The target is quinol monooxygenase from Halobacteria.

Target sequence: MWPELSKIVLHASFPIDPDRRDEALELVDDLVEQSQAEDGMIEYRATTDVQDSNVIRFFEQYEDAEAFESHTETAHFQEFEAALPDLLAGEPEVIRFDIDSATELEL

Starting binder sequence: NELEEKAQRLMELMQKFMNFLRDARRARRDGEFEDEEEIERVRLKARIYFRILAFRLEAFVRVIEEEEEEDQ

Predicted complex (target, then binder):
């Protein structure tokens, strides 16, 4: 029981077809709301990119790998996943970070 | 069970991909693509399907590997 489980951070970007942007934003809004209620979810946020409003970016932080894996098995994740071939105008980028710690800085 | 659920998900995604490929081949054969941009969008969709399938296959492999560790 000595090793602590690593926290998981995901950064993702999804270039959306401009003709499907409103559809994508509605689906993402539902995805975010439901994801924030998951056990082991620390942070789940979606934004648009300032330099390209058709790019949706996700910032996610999970307590451990089990929480992330559970997220990918939820109905709301799988609904979003299944829609991606029709929604995307470009290659998605998804990067996972396994981190030792996260510290909020007081500014 | 977890393995059966993951296999079912993989099969559903594969069927959607195969339907997409069949529709794309028919559209190409029938001359329905108007320009290169339309062709590139089809290629992009195929790549996205493949990336999703690869992700789900890795999840399936992880379940098998975890069961093997539990059996030792």
């Amino acid at each position: 029981m000595w090793p602590e489980l690593s926290k998981i951070v995901l950064h993702a970007s999804f270039p959306i077809d401009p003709d499907r942007r409103d559809e994508a934003l509605e689906l993402v809004d539902d995805l975010v709301e439901q994801s924030q209620a998951e056990d082991g979810m620390i942070e789940y946020r979606a934004t648009t990119d300032v330099q390209d409003s058709n790019v949706i970016r996700f910032f996610e932080q999970y307590e451990d790998a089990e929480a992330f894996e559970s997220h990918t098995e939820t109905a709301h994740f799988q609904e979003f996943e299944a829609a991606l071939p029709d929604l995307l105008a470009g290659e998605p980028e998804v990067i996972r970070f396994d981190i030792d710690s996260a510290t909020e800085l007081e500014l | 069970n977890e393995l059966e659920e993951k296999a079912q998900r993989l099969m559903e995604l594969m069927q959607k991909f195969m339907n997409f490929l069949r529709d794309a081949r028919r559209a190409r054969r029938d001359g329905e693509f108007e320009d290169e941009e339309e062709i590139e969008r089809v290629r992009l969709k195929a790549r996205i399907y493949f990336r999703i399938l690869a992700f789900r296959l890795e999840a399936f492999v992880r379940v098998i590997e975890e069961e093997e560790e539990e059996d030792q």

Every structure and binding outcome described here is computed, not measured.

## Trial 1: Arg47 and Ile48

The binder is changed by Arg47→Tyr and Ile48→Thr, both in its second helix. What follows for predicted binding is a large impairment. Arg47 forms a salt bridge with target Glu91, whereas neutral tyrosine hydrogen-bonds and packs against it. Thr48 still touches the target's Leu84, Pro85 and Leu88, but is smaller and more polar than isoleucine, probably a poorer match for this nonpolar patch. Either substitution could be responsible, and neither is kept.

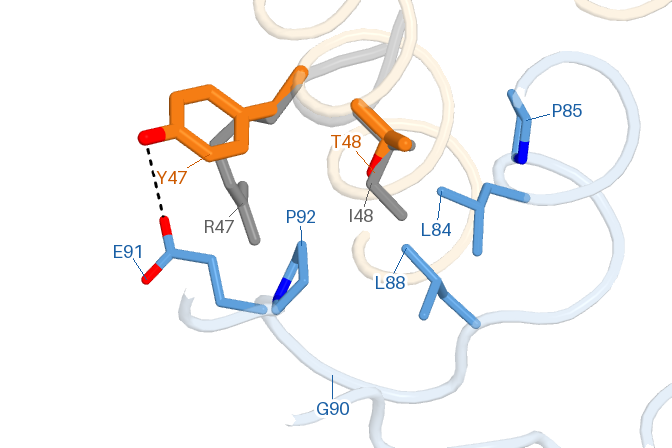
Arg47→Tyr and Ile48→Thr near target Leu84, Pro85, Leu88 and Glu91, with old side chains gray, new ones orange and target residues blue. Throughout, dashed lines are the polar contacts of just the one model drawn; the text counts only contacts that most of the models share.

## Trial 2: Arg51

Think of Arg51→Pro as a downgrade to predicted binding. Arginine, in the second helix, pairs with target Glu91, packs against Pro92 and hydrogen-bonds to its backbone. Proline keeps none of this, and binder Ile48 also loses target Leu84. The side-chain contacts need not be the cause: proline lacks the backbone NH that a helix relies on, so it may distort this one. Arg51 stays.

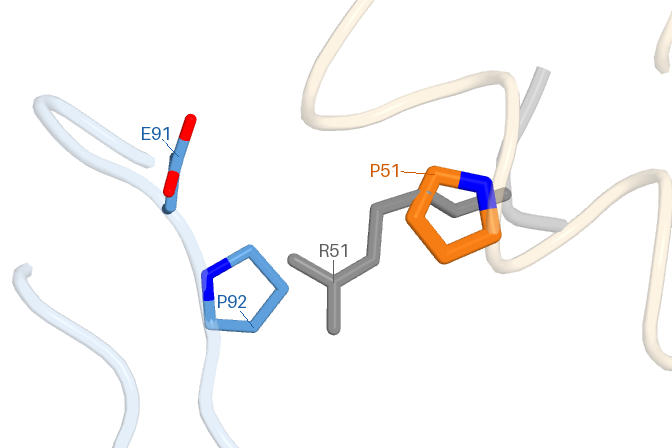
Arg51→Pro beside target Glu91 and Pro92.

## Trial 3: Leu44 and Lys45

The variant with Leu44→Gln and Lys45→Trp, modelled with the target, is seemingly a much weaker binder. Leu44 lies against the target loop of Ala89, Gly90 and Glu91, while Lys45 rests on Pro85 and pairs with Asp86. The variant cannot be placed reliably, so its contacts are unknown. Making the leucine polar or swapping the lysine's charge for a bulky ring could each do harm. Both substitutions are dropped.

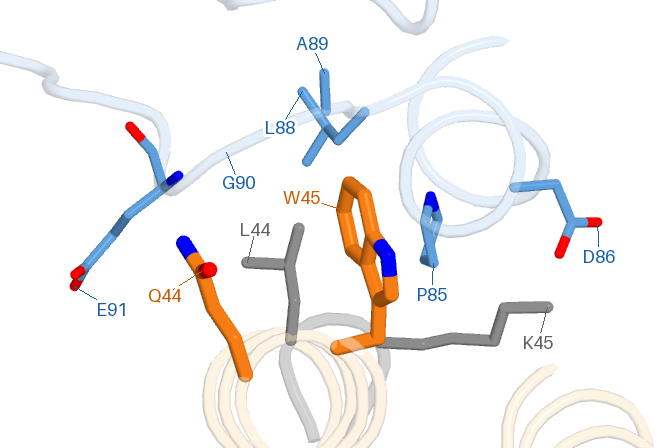
Leu44→Gln and Lys45→Trp near target Pro85, Asp86, Ala89, Gly90 and Glu91.

## Trial 4: Glu2 and Arg56

Once Glu2→Arg and Arg56→His are made, the predicted interaction is strengthened. Glu2, in the first helix, has no lasting contact, but arginine forms a salt bridge with target Glu69, a natural fit for this acidic surface. In the second helix, Arg56 bridges to target Glu73 and Glu81 and hydrogen-bonds to the backbone of Thr72. The shorter histidine instead packs against and hydrogen-bonds to Glu81. The credit cannot be divided, and both substitutions enter the best design so far.

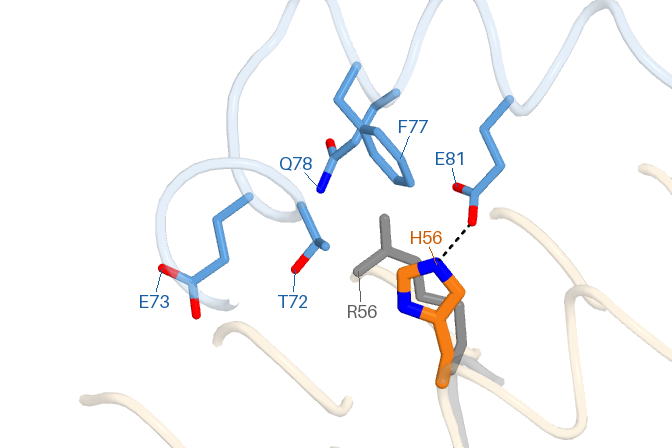
Arg56→His near target Thr72, Glu73 and Glu81.

## Trial 5: Arg9

The binder's first helix is changed by Arg9→Tyr. What follows is an enhancement of predicted binding. Like arginine, tyrosine packs on target Gln78 and hydrogen-bonds to its backbone, but it replaces the salt bridge to Glu81 with a hydrogen bond and packing. Binder Arg2 and Lys6 also gain contacts with target Glu73, and binder Leu13 with Ala82. The ring may seat this helix more snugly while its hydroxyl preserves polar bonding. Tyr9 is carried forward.

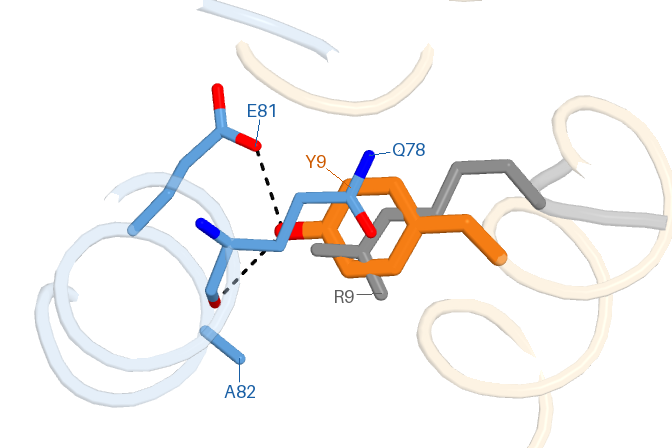
Arg9→Tyr beside target Gln78, Glu81 and Ala82.

## Trial 6: Lys45

Think of Lys45→Arg as roughly neutral for predicted binding. Both side chains are long and positive, and both form a salt bridge with target Asp86. Arginine hydrogen-bonds to the backbone of target Pro85, where lysine packs against that residue. The trade appears even, and the best design so far keeps lysine.

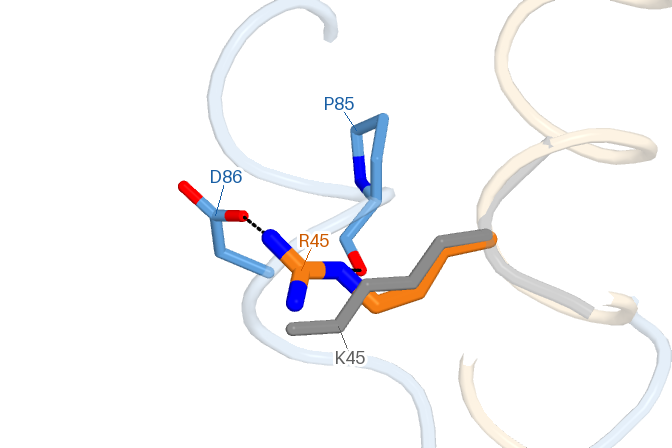
Lys45→Arg beside target Pro85 and Asp86.

## Trial 7: Arg51 and Ala59

Modelled in complex, the variant with Arg51→Ala and Ala59→His is seemingly a far weaker binder. Ala51 gives up the contacts with target Glu91 and Pro92. Further along the second helix, His59 presses against target Glu69 and Glu73, which alanine does not reach. Binder Arg2 switches from target Glu69 to Glu66, and binder Lys16 loses Ala82. Histidine may be crowding an occupied site, although its effect is not isolated. Neither substitution is retained.

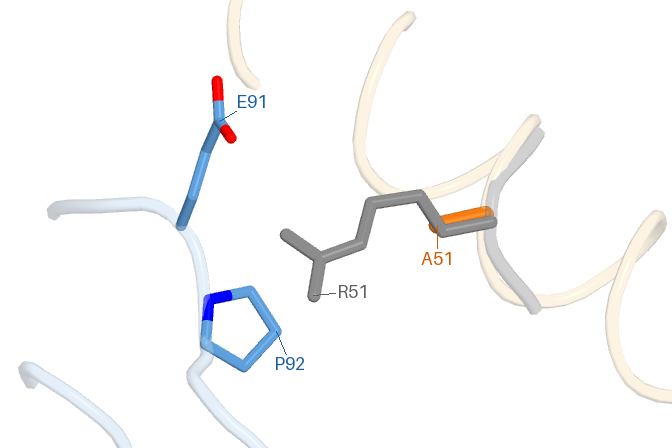
Arg51→Ala beside target Glu91 and Pro92.

## Trial 8: Ile52

Once Ile52→Val is made, the predicted interaction is undermined. From the second helix, isoleucine packs against both Glu81 and Pro85 of the target. Valine, one carbon smaller, reaches only Glu81. Because the two side chains are otherwise so alike, the lost packing on proline's nonpolar ring is the likely cause. Ile52 remains.

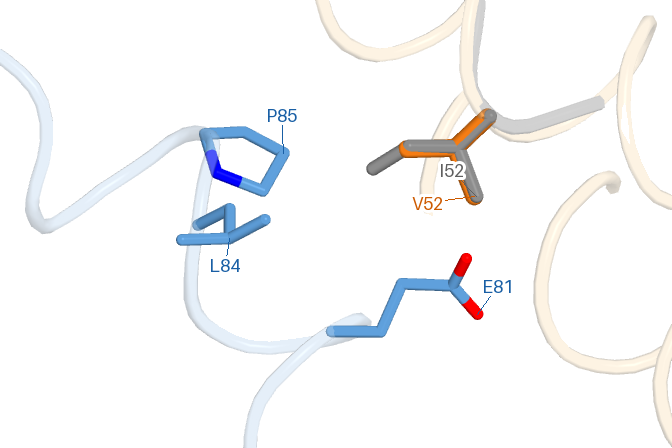
Ile52→Val near target Glu81, Leu84 and Pro85.

## Trial 9: Phe20 and Glu69

The binder is changed by Phe20→Ser in its first helix and Glu69→Ala in its second. What follows for predicted binding is a large impairment. Neither position holds a contact with the target before or after, yet binder Leu44 loses target Ala89 and binder Arg51 loses Pro92. The effect seems indirect. Perhaps the large phenylalanine supports the binder's own fold, but the contacts cannot settle this. Both substitutions are discarded.

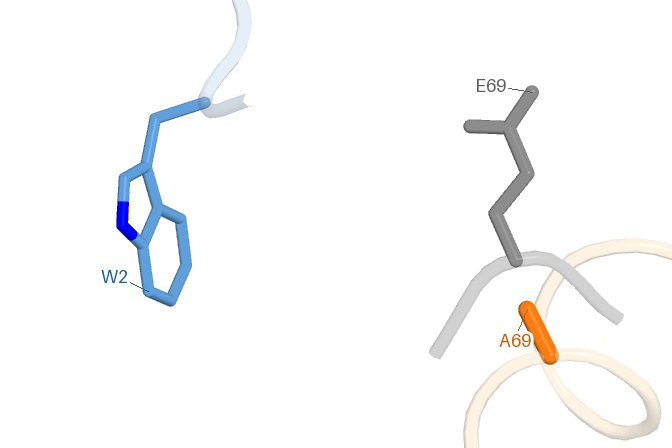
The binder's Glu69→Ala, shown with target Trp2.

## Trial 10: Lys45 and Ile64

Think of Lys45→Arg with Ile64→Val as a neutral pair for predicted binding. This time Arg45 packs on target Pro85 and hydrogen-bonds to its backbone, without the salt bridge to Asp86, which suggests that the bridge is replaceable. Binder position 64, late in the second helix, engages the target with neither side chain. The best design so far is unchanged.

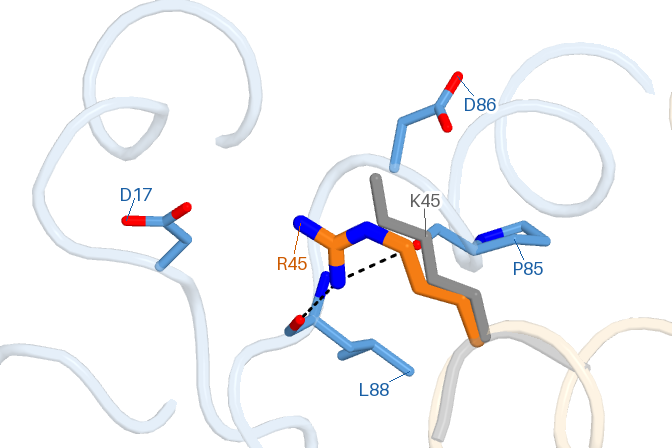
Lys45→Arg near target Pro85, Asp86 and Leu88.

## Trial 11: Ile52

The Ile52→Pro variant, modelled with the target, is seemingly a much weaker binder. Like valine, proline keeps target Glu81 and loses Pro85. Here the disturbance spreads: binder Leu13, Leu44 and Lys45 lose packing on target Ala82, Ala89 and Pro85, respectively. New hydrogen bonds from binder Lys45 and Tyr49 do not compensate. A distorted helix on top of the lost packing would explain the larger drop. Isoleucine is kept.

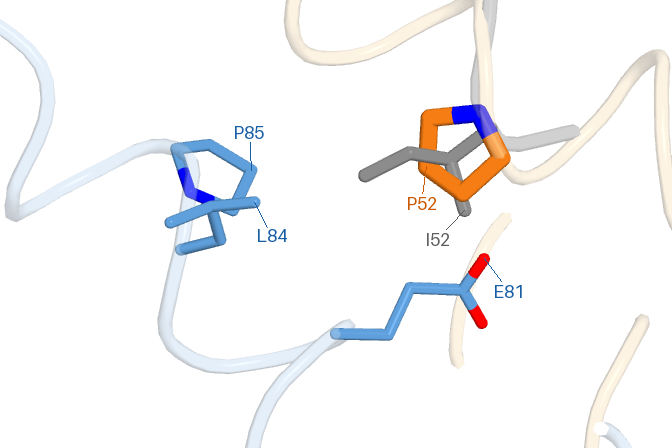
Ile52→Pro near target Glu81, Leu84 and Pro85.

## Trial 12: Arg47 and Phe55

Once Arg47→His and Phe55→Leu are made, the predicted interaction is severely undermined. His47 offers target Glu91 a hydrogen bond in place of a salt bridge. Phe55, also in the second helix, packs against target Phe68 and Thr72, whereas the smaller leucine holds neither. Binder Arg51 loses its hydrogen bond to target Pro92 as well. Lost charge pairing and lost aromatic packing are both plausible causes, and neither substitution is adopted.

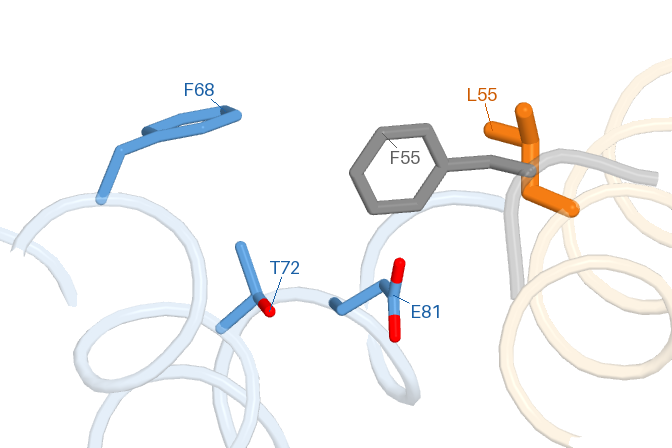
Phe55→Leu near target Phe68 and Thr72.

## Trial 13: Arg51

The binder is changed by Arg51→Ser. What follows for predicted binding is no net effect. Serine loses all of arginine's contacts with target Glu91 and Pro92, so these evidently contribute little overall. That points to backbone distortion as the trouble with proline in trial 2, and casts suspicion on His59 in trial 7. With nothing gained, Arg51 stays.

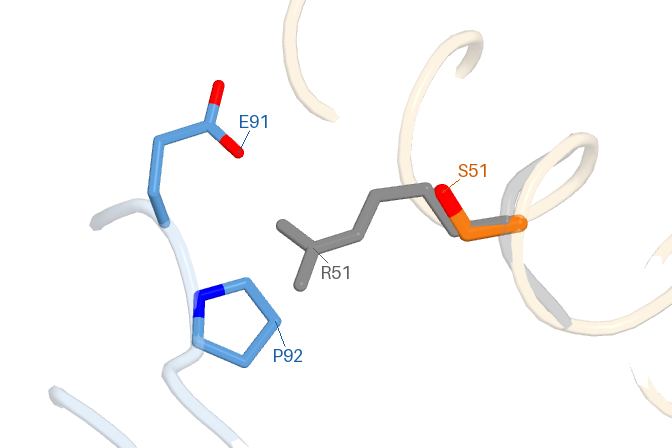
Arg51→Ser beside target Glu91 and Pro92.

## Trial 14: Arg2 and Arg62

Think of Arg2→Lys with Arg62→Met as a downgrade to predicted binding. Lys2 preserves the salt bridges to target Glu69 and Glu73, but not the packing on Glu73. In the second helix, uncharged Met62 loses arginine's salt bridge to target Glu69. Removing a positive charge from this acidic region is a plausible cause, though the lysine may contribute too. Both arginines remain.

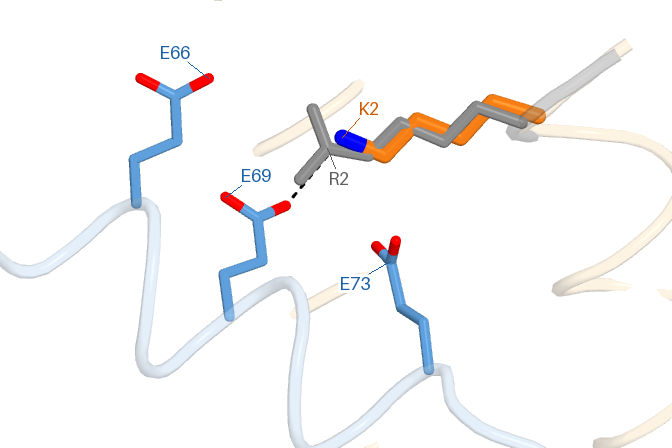
Arg2→Lys near target Glu66, Glu69 and Glu73.

## Trial 15: Arg51

Modelled in complex, the Arg51→Glu variant is seemingly no different as a binder. Arginine's contacts with target Glu91 and Pro92 vanish, and a negative charge now sits near Glu91. The contacts do not explain why the expected repulsion costs so little, but the result agrees with serine in marking this position as tolerant. The substitution is not taken forward.

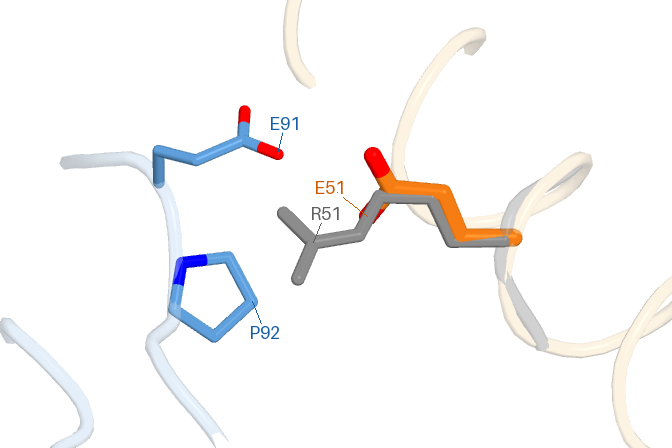
Arg51→Glu beside target Glu91 and Pro92.

## Trial 16: Arg41

Once Arg41→Val is made, the predicted interaction is preserved as in the best design so far. Neither side chain at this position in the second helix keeps a steady hold on the target, which probably explains why changing both size and charge matters so little. Arg41 is left in place.

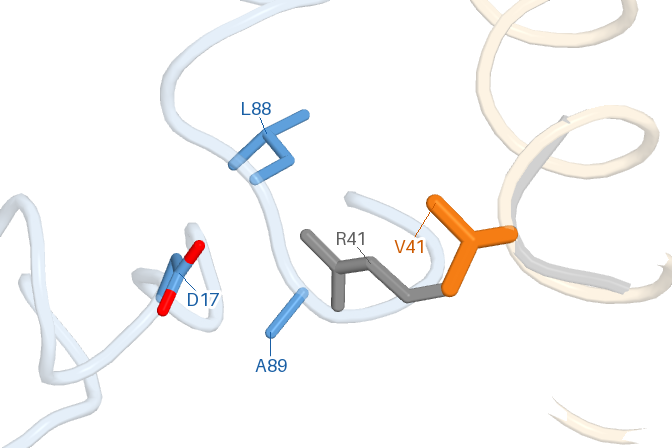
Arg41→Val, shown with target Asp17, Leu88 and Ala89.

## Trial 17: Arg47 and Arg51

The binder is changed by Arg47→Glu and Arg51→Ala. What follows for predicted binding is impairment. Both arginines pair with target Glu91. Now Ala51 makes no lasting contact, and Glu47 brings a like charge close to it. Since position 51 accepts serine and glutamate while Arg47 is present, the reversal at 47 is the likelier cause, though Glu91 may simply need one positive partner. Neither substitution is kept.

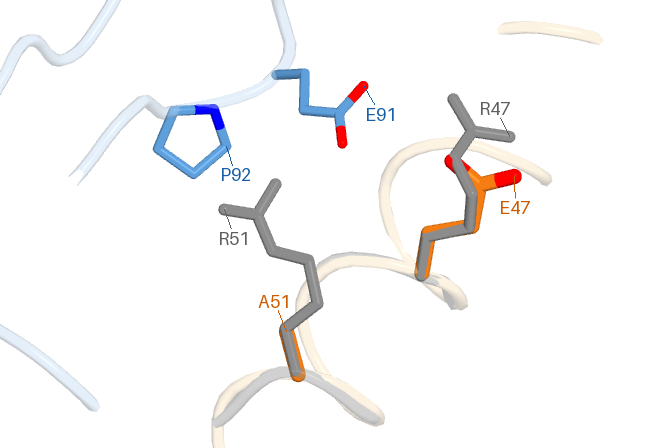
Arg47→Glu and Arg51→Ala beside target Glu91 and Pro92.

## What the target wants

The best design overall is that of trial 5, carrying Glu2→Arg, Arg9→Tyr and Arg56→His. It is predicted to bind far better than the starting design, with a confidently modelled interface.

Final binder sequence: NRLEEKAQYLMELMQKFMNFLRDARRARRDGEFEDEEEIERVRLKARIYFRILAFHLEAFVRVIEEEEEEDQ

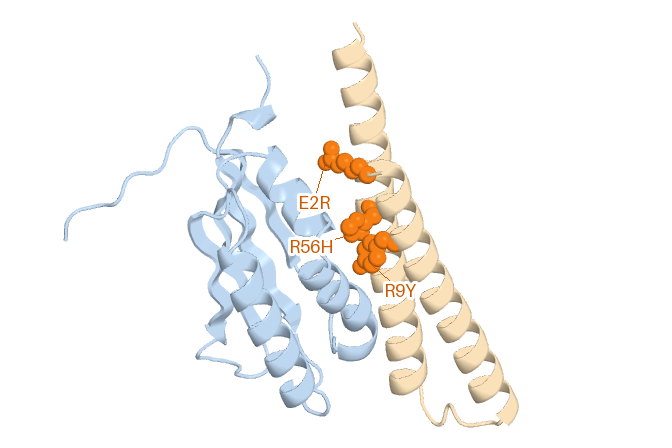
The final complex, with the target pale blue, the binder pale orange and side chains that differ from the start as orange spheres.

The predictions favor close packing along the binder's second helix. The clearest case is Ile52, which spans target Glu81 and Pro85 and suffers even when trimmed to valine. They also support nonpolar Leu44 against the Ala89 loop, nonpolar Ile48 against Pro85 and Leu88, and aromatic Phe55 against Phe68 and Thr72, although these three are changed only in pairs.

Around target Gln78 and Glu81, the predictions favor rings that both pack and hydrogen-bond: Tyr9 on direct evidence, and His56 jointly with Arg2. Positive side chains appear to suit the other acidic sites, with binder Arg2, Lys6 and Arg62 at target Glu69 and Glu73, lysine or arginine at 45 near Asp86, and Arg47 at Glu91. Not every salt bridge matters, however, since position 51 tolerates losing its own.

The predictions argue against proline within the second helix and against a smaller side chain at 52. More tentatively, they discourage losing the positive charge at 47, adding bulk at 59, and stripping out large residues such as Phe20 merely because they do not touch the target.